The starting design was a nanobody set against a mostly helical face of a viral A-type inclusion protein from a Chitinophagaceae bacterium. All structures described here were computed, and every change in binding was a prediction, not a measurement.

Target sequence, possibly a single domain: MRRILIASAVLVLAACNNDSGSTVKSGQKTLADSLEMDVDKGHSQGMGKMGKLTRYQQYTRTLRDSINALPPASRAKLDATLKQLDTLQRQIDSADLEMNKWMEAYRYDSLKDNPELRATYLSGEKIKVEALVGLILSAISKGDSLLPIAKPAGK

Starting nanobody: QVQLQESGGGLVQAGGSLRLSCAASGSIFSDYSVGWYRQAPGKQRELVAHSNRRGNTYYADSVKGRFTISRDNAKNTVYLQMNSLKPEDTAVYYCNANRLYGSDTYGRYWGQGTQVTVSS

This is the structural model for those sequences.
Amino acid sequence: MRRILIASAVLVLAACNNDSGSTVKSGQKTLADSLEMDVDKGHSQGMGKMGKLTRYQQYTRTLRDSINALPPASRAKLDATLKQLDTLQRQIDSADLEMNKWMEAYRYDSLKDNPELRATYLSGEKIKVEALVGLILSAISKGDSLLPIAKPAGK
Amino acid sequence: QVQLQESGGGLVQAGGSLRLSCAASGSIFSDYSVGWYRQAPGKQRELVAHSNRRGNTYYADSVKGRFTISRDNAKNTVYLQMNSLKPEDTAVYYCNANRLYGSDTYGRYWGQGTQVTVSS
Repeated sequence: MRRILIASAVLVLAACNNDSGSTVKSGQKTLADSLEMDVDKGHSQGMGKMGKLTRYQQYTRTLRDSINALPPASRAKLDATLKQLDTLQRQIDSADLEMNKWMEAYRYDSLKDNPELRATYLSGEKIKVEALVGLILSAISKGDSLLPIAKPAGK
Repeated sequence: QVQLQESGGGLVQAGGSLRLSCAASGSIFSDYSVGWYRQAPGKQRELVAHSNRRGNTYYADSVKGRFTISRDNAKNTVYLQMNSLKPEDTAVYYCNANRLYGSDTYGRYWGQGTQVTVSS
């Protein structure tokens, strides 16, 4: 499977200064505070899609199992569809796995006593979680396209 | 391999509270991320709450501020405290546990579900 790493050179420090649109806050946000908000947004976006992703995961498995259970002649007629479902299954499984790996590795309370090191850490985590949201949305989009038309013929 | 059993469902009036429990056997919950899903009649199953092993949590917008996921690793149990219940919270609630085995193997396990019914 191809690992999609979006190494955008845009990510560095500038984005955090642009998120200073608070109107009534008494305290001034640090760069680390702004980056933490960005990471939290990505976390919520990814997790908000996990219901649909896991539904597609189960449905894709069900369709693949159904096709694989057909007699060989019937299954052979669906070879192209089965290959597309295999690819979709791998894409969904990878997005699910990588989101869970990130959630286990992410340390939301790390380095709170060192704002510069914390900002560096959170900048990296922002890149990771934004890429994960992209993977999840891409897998869902592929499922949206394929799953309505992938049912076995003769049903 | 973990087996999950939910309990604590039932009938409750709107505005009331329930606490769901999910007991694990065959494995230790401290190794798992855990979540609660629900499925209302005629609707798709949805994620309600999730907690990773370090306590980082997610809640669906429809339950934020009303529901709290927690775990007691000593009792090998996960809880969903549900406050200010509404009729739209009526569903079968499923406990879910997930574990990474190494770098590329992922286990996902489900309980049998417990019914929650909120009457007006």

Residues are numbered sequentially along each chain, not by an antibody scheme. In the binder's CDR2 loop, His50 and Tyr58 rested on target Met47, Arg53 formed a salt bridge with target Glu104, and Asn52 and Arg54 hydrogen-bonded to the target backbone. In CDR3, Leu100 and Ser103 met target Lys101, Tyr106 lay across target Asp96, Leu97 and Asn100, and Arg108 paired with target Asp96. Framework Gln44 and Leu47 reached target Arg55 and Met47, respectively. Each trial mutated the best binder so far, called the parent.

The first trial changed arginine 54 to leucine, and predicted affinity was far lower. No reliable binding mode emerged. The arginine had sat near the like charge of target Arg107, but had also hydrogen-bonded to the backbone of target Glu104. A short, nonpolar side chain apparently suited this polar spot poorly.

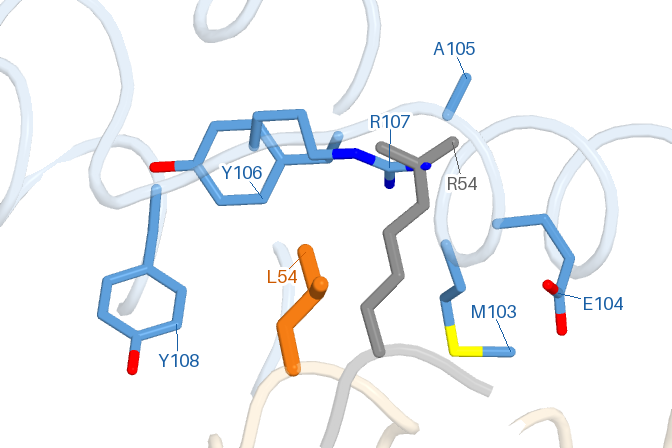
Arginine 54 to leucine beside target Glu104 and Arg107, with the old side chain gray, the new one orange and target residues blue. Here and below, any dashes link polar atoms that lie close in one sampled model; the text goes by what most predictions agree on, which may be fewer bonds.

Mutating arginine 53 to histidine ranked far worse, leaving the binder's placement uncertain. Histidine is shorter and mostly neutral, so it probably could not replace the salt bridge to target Glu104.

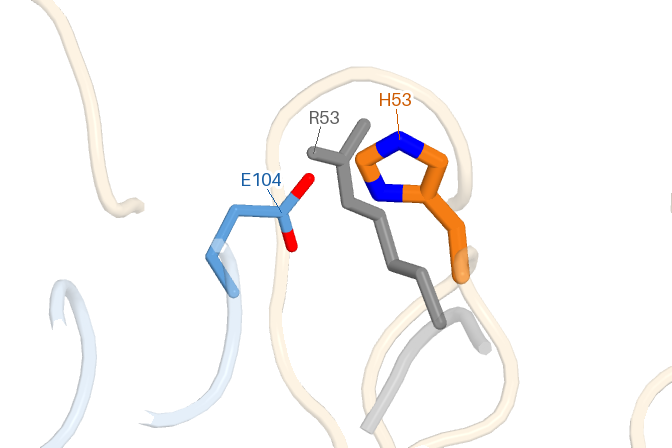
Arginine 53 to histidine, with target Glu104.

With phenylalanine 29 changed to isoleucine, the design ranked better and became the parent. Neither residue at this CDR1 position kept a steady hold on the target, so the contacts did not explain the gain.

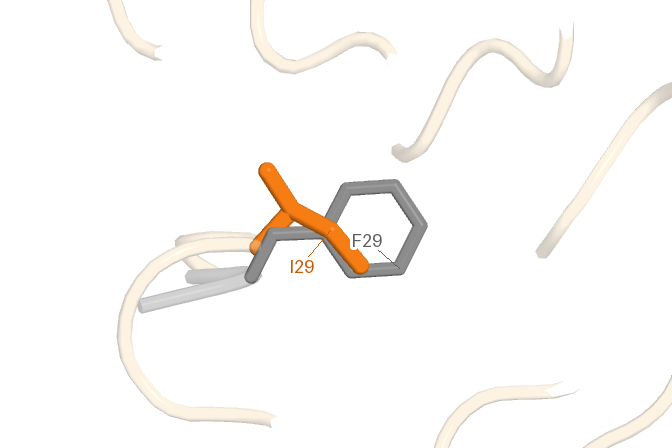
Phenylalanine 29 to isoleucine, with no target residue close enough to draw.

Tyrosine 58 to phenylalanine lowered predicted affinity and was dropped. Both rings lay against target Ser44 and Met47, leaving no clear reason why removing the hydroxyl hurt.

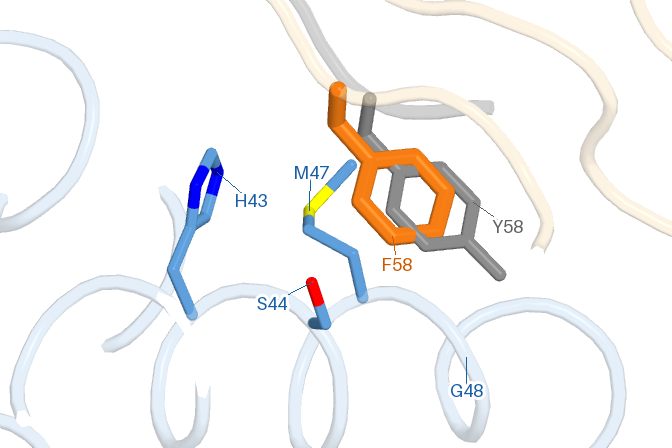
Tyrosine 58 to phenylalanine, near target Ser44 and Met47.

When asparagine 56 was mutated to arginine, predicted affinity was far higher. The asparagine had simply rested on target Tyr108. The arginine kept that contact, added target Tyr106 and formed a salt bridge with target Asp40. Its length and charge seemed well matched to a site offering both aromatic rings and a carboxylate. In the framework, Arg45 and Leu47 gained contact with target Gly51 and Met50, respectively, while Gln44 left target Arg55. This design became the parent.

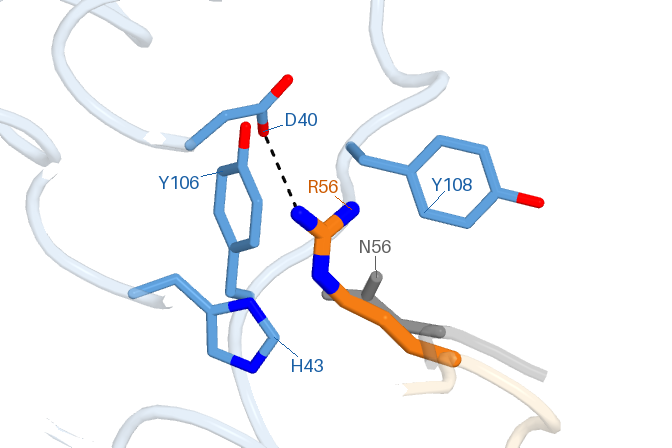
Asparagine 56 to arginine, among target Asp40, Tyr106 and Tyr108.

Tyrosine 58 to threonine ranked far worse and gave no dependable complex. A small, branched side chain presumably could not cover target Ser44 and Met47 as the ring had.

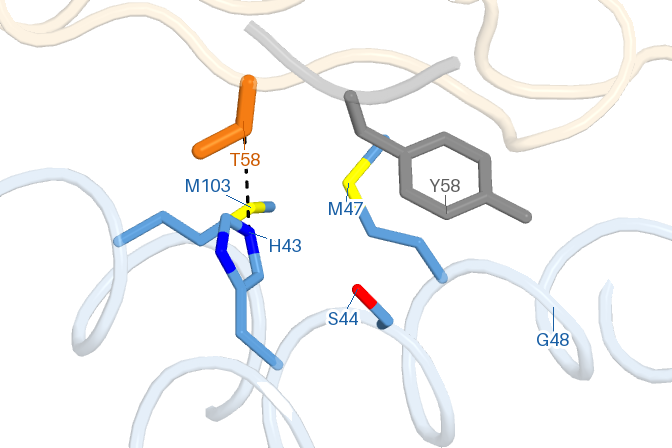
Tyrosine 58 to threonine, near target Ser44 and Met47.

The next trial combined serine 33 to threonine with arginine 53 to tyrosine, and it ranked far worse. The binder could not be placed reliably. Ser33 had only grazed target Asn100 and Glu104, whereas Arg53 had leaned on that glutamate and made a backbone hydrogen bond with it. Losing the arginine was a plausible cause, though the mutations were not separated.

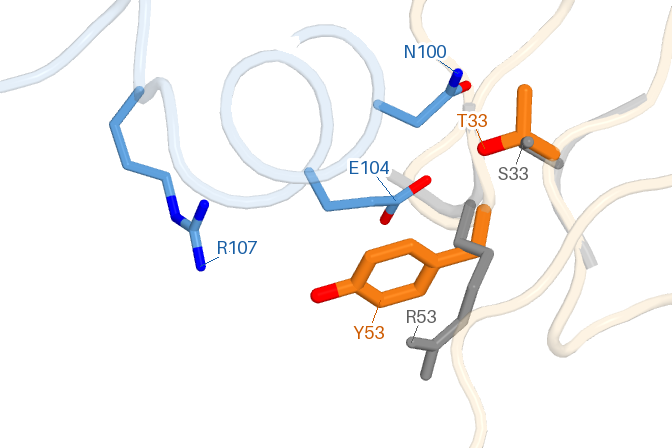
Arginine 53 to tyrosine and serine 33 to threonine, laid onto the parent's pose near target Asn100, Glu104 and Arg107.

Changing arginine 99 to lysine left predicted affinity about the same, and the parent was kept. Neither residue engaged the target steadily, and the charge was preserved. A new contact between binder Trp110 and target Gln58 brought no evident benefit.

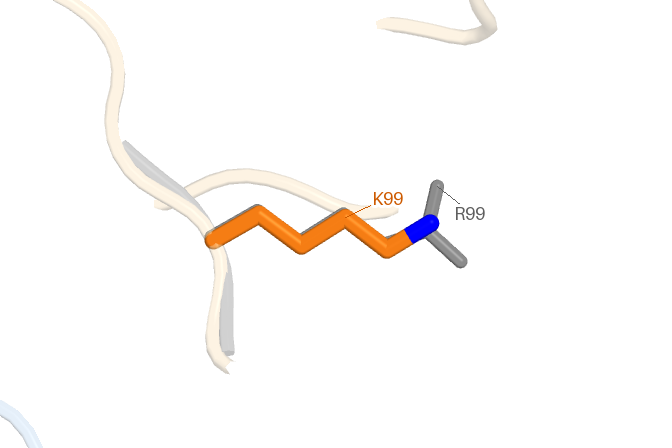
Arginine 99 to lysine, with no target residue close enough to draw.

Arginine 54 to leucine, made now in the parent carrying Arg56, ranked far worse. This time the leucine could be placed, lying against target Arg107 as the arginine had, but without the like charge. The interface shifted, however: binder Arg56 and Tyr58 gained contacts, while Arg45, Leu47 and Arg108 lost theirs with target Gly51, Met50 and Thr54, respectively. Removing an apparent repulsion did not seem to repay the disturbance.

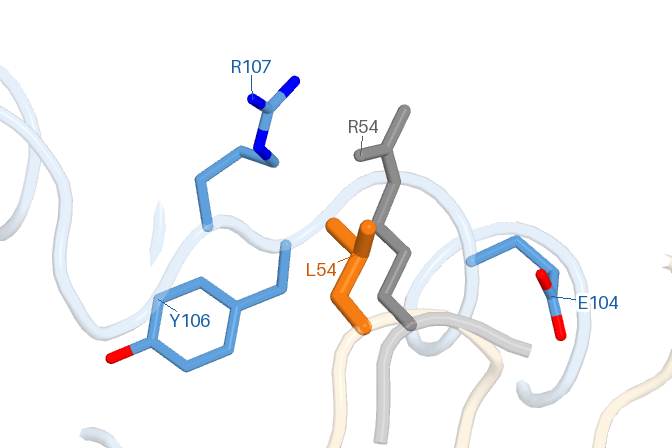
Arginine 54 to leucine, near target Glu104, Tyr106 and Arg107.

Together, tyrosine 58 to phenylalanine and asparagine 98 to leucine raised predicted affinity, and both were carried forward. Phe58 added target His43 to the ring's contacts, and Leu98 settled against target Asn100, which the asparagine had only brushed. Binder Tyr106 moved off that residue toward target Gln57 and Asp93, and binder Trp110 met target Gln58. Since Phe58 alone had hurt an earlier parent, closer packing by the leucine was an appealing explanation, but it was never tested alone.

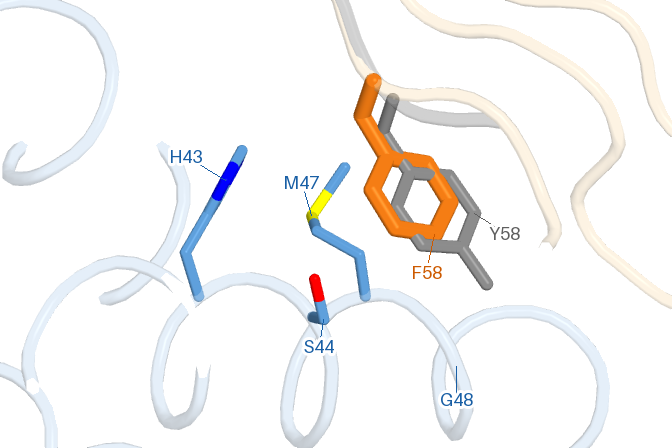
Tyrosine 58 to phenylalanine, beside target His43, Ser44 and Met47.

Predicted affinity was far lower after mutating arginine 108 to asparagine, and no convincing complex formed. The arginine had lain along target Thr54 and paired with target Asp96. A short, neutral amide was unlikely to do either job.

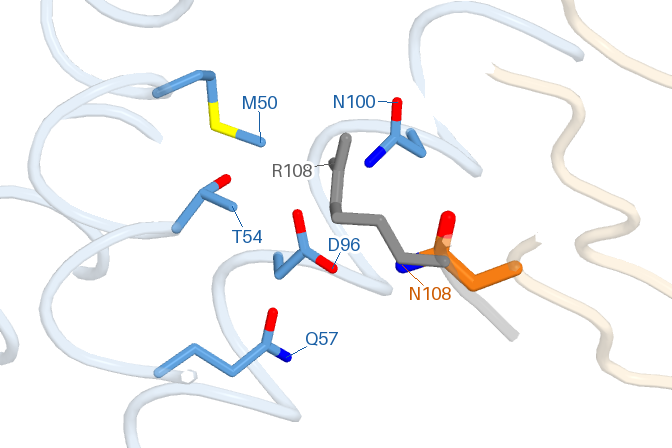
Arginine 108 to asparagine, near target Thr54 and Asp96.

A trial pairing threonine 57 to alanine with leucine 98 to asparagine ranked far worse. The alanine lost the threonine's faint contact with target His43, and the restored asparagine again only skimmed target Asn100. Binder Tyr106 also left target Asp93, and binder Arg45 lost its hydrogen bond to target Gln58. This was consistent with a useful Leu98, although the alanine might have shared the blame.

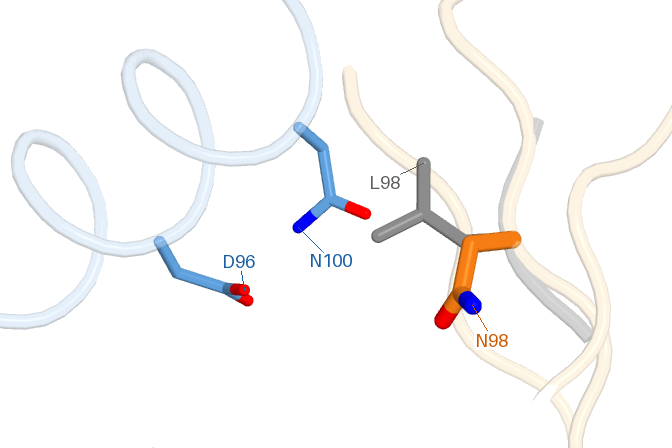
Leucine 98 to asparagine, near target Asp96 and Asn100.

Arginine 54 to lysine ranked about the same and was not adopted. Lysine kept the hydrogen bond to the backbone of target Glu104, while giving up contacts with target Tyr106 and Arg107. Neighboring Arg53 loosened its hold on the glutamate, and binder Arg45 gained contacts with target Thr54 and Arg55. Set beside the leucine results, this suggested that position 54 needed a long, positive side chain, though not necessarily arginine.

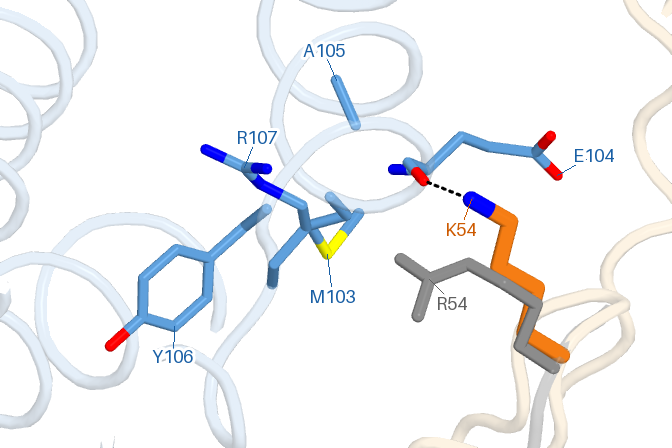
Arginine 54 to lysine, beside target Glu104, Tyr106 and Arg107.

Phenylalanine 58 to leucine gave a lower predicted affinity. Leucine still reached target His43 and Met47 but missed Ser44, suggesting that a broad, flat ring covered this stretch of helix better.

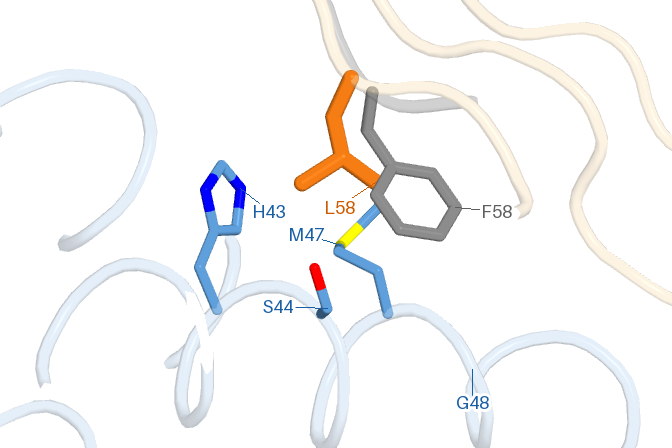
Phenylalanine 58 to leucine, near target His43, Ser44 and Met47.

With arginine 108 mutated to serine, the design ranked far worse and had no trustworthy placement. Like asparagine, serine lacked the reach and charge to span target Thr54 and pair with Asp96, the likely reason both fared badly.

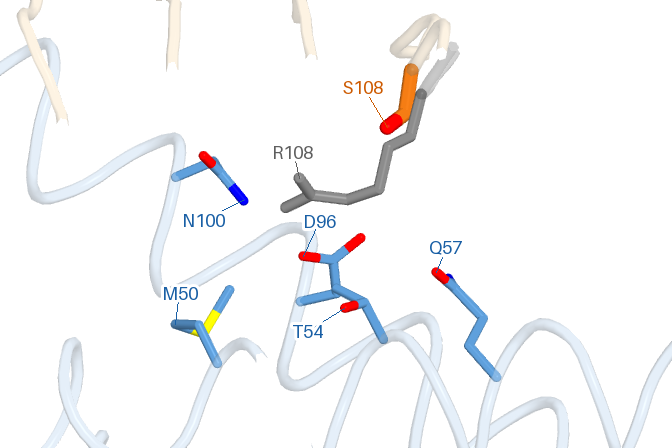
Arginine 108 to serine, near target Thr54 and Asp96.

Combining arginine 53 to asparagine with arginine 54 to lysine ranked worse. Asn53 hydrogen-bonded to target Glu104 in place of the salt bridge, and Lys54 touched that glutamate without the arginine's hydrogen bonds to the backbone. Despite new CDR3 contacts, binder Arg56 lost its pairing with target Asp40, and binder Ser103 its bond to target Lys101. Lys54 alone had been harmless in this parent, which pointed to the loss of Arg53, by itself or in combination.

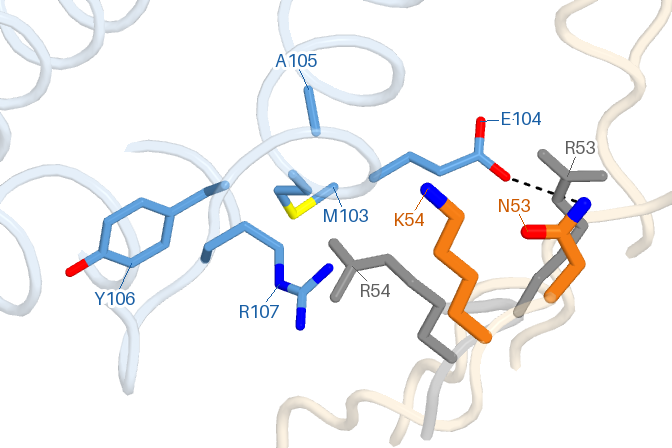
Arginine 53 to asparagine and arginine 54 to lysine, near target Glu104 and Arg107.

Serine 103 to glutamate left predicted affinity essentially unchanged, so the parent stood. Glutamate retained the backbone hydrogen bond with target Lys101 and added a salt bridge to it, while binder Tyr106 lost touch with target Asp93. That loss, or the cost of stripping water from the charges, may have offset the new pair.

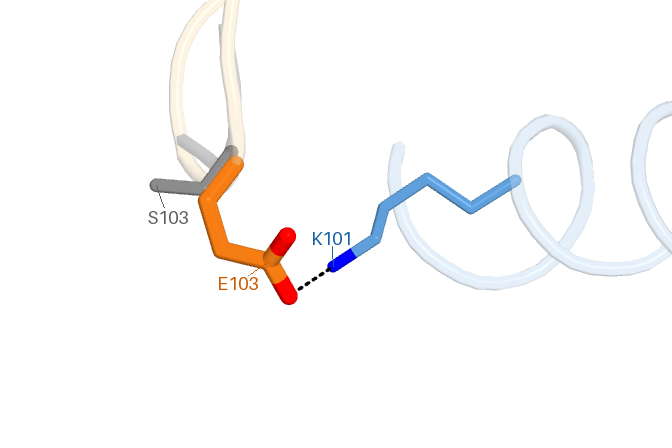
Serine 103 to glutamate, with target Lys101.

The best design ranked far better than the start and had a confidently predicted interface. It carried phenylalanine 29 to isoleucine, asparagine 56 to arginine, tyrosine 58 to phenylalanine and asparagine 98 to leucine.

Final nanobody: QVQLQESGGGLVQAGGSLRLSCAASGSIISDYSVGWYRQAPGKQRELVAHSNRRGRTFYADSVKGRFTISRDNAKNTVYLQMNSLKPEDTAVYYCNALRLYGSDTYGRYWGQGTQVTVSS

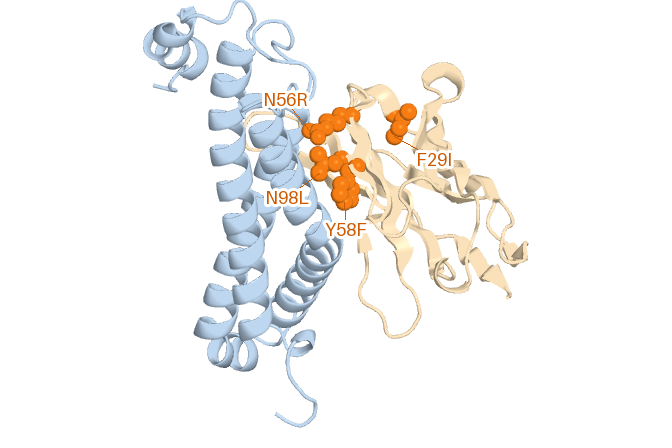
The whole final complex, with the target pale blue, the binder pale orange and side chains that differ from the start as orange spheres.

Overall, the predictions favored a binder that met this target's acidic residues with arginines: position 56 for Asp40 and the nearby tyrosines, position 53 for Glu104, and position 108 for Asp96. Binder position 54 did best with arginine or lysine, despite the nearby target Arg107. Position 58 called for an aromatic ring over target Ser44 and Met47, with phenylalanine favored only when it arrived alongside Leu98, which lay against target Asn100. Isoleucine was preferred at position 29, for reasons the contacts did not reveal.

The predictions argued against shorter or neutral replacements at binder positions 53, 54 and 108, and against smaller, nonaromatic side chains at 58. An added salt bridge was no guarantee of higher predicted affinity, as pairing with target Lys101 showed.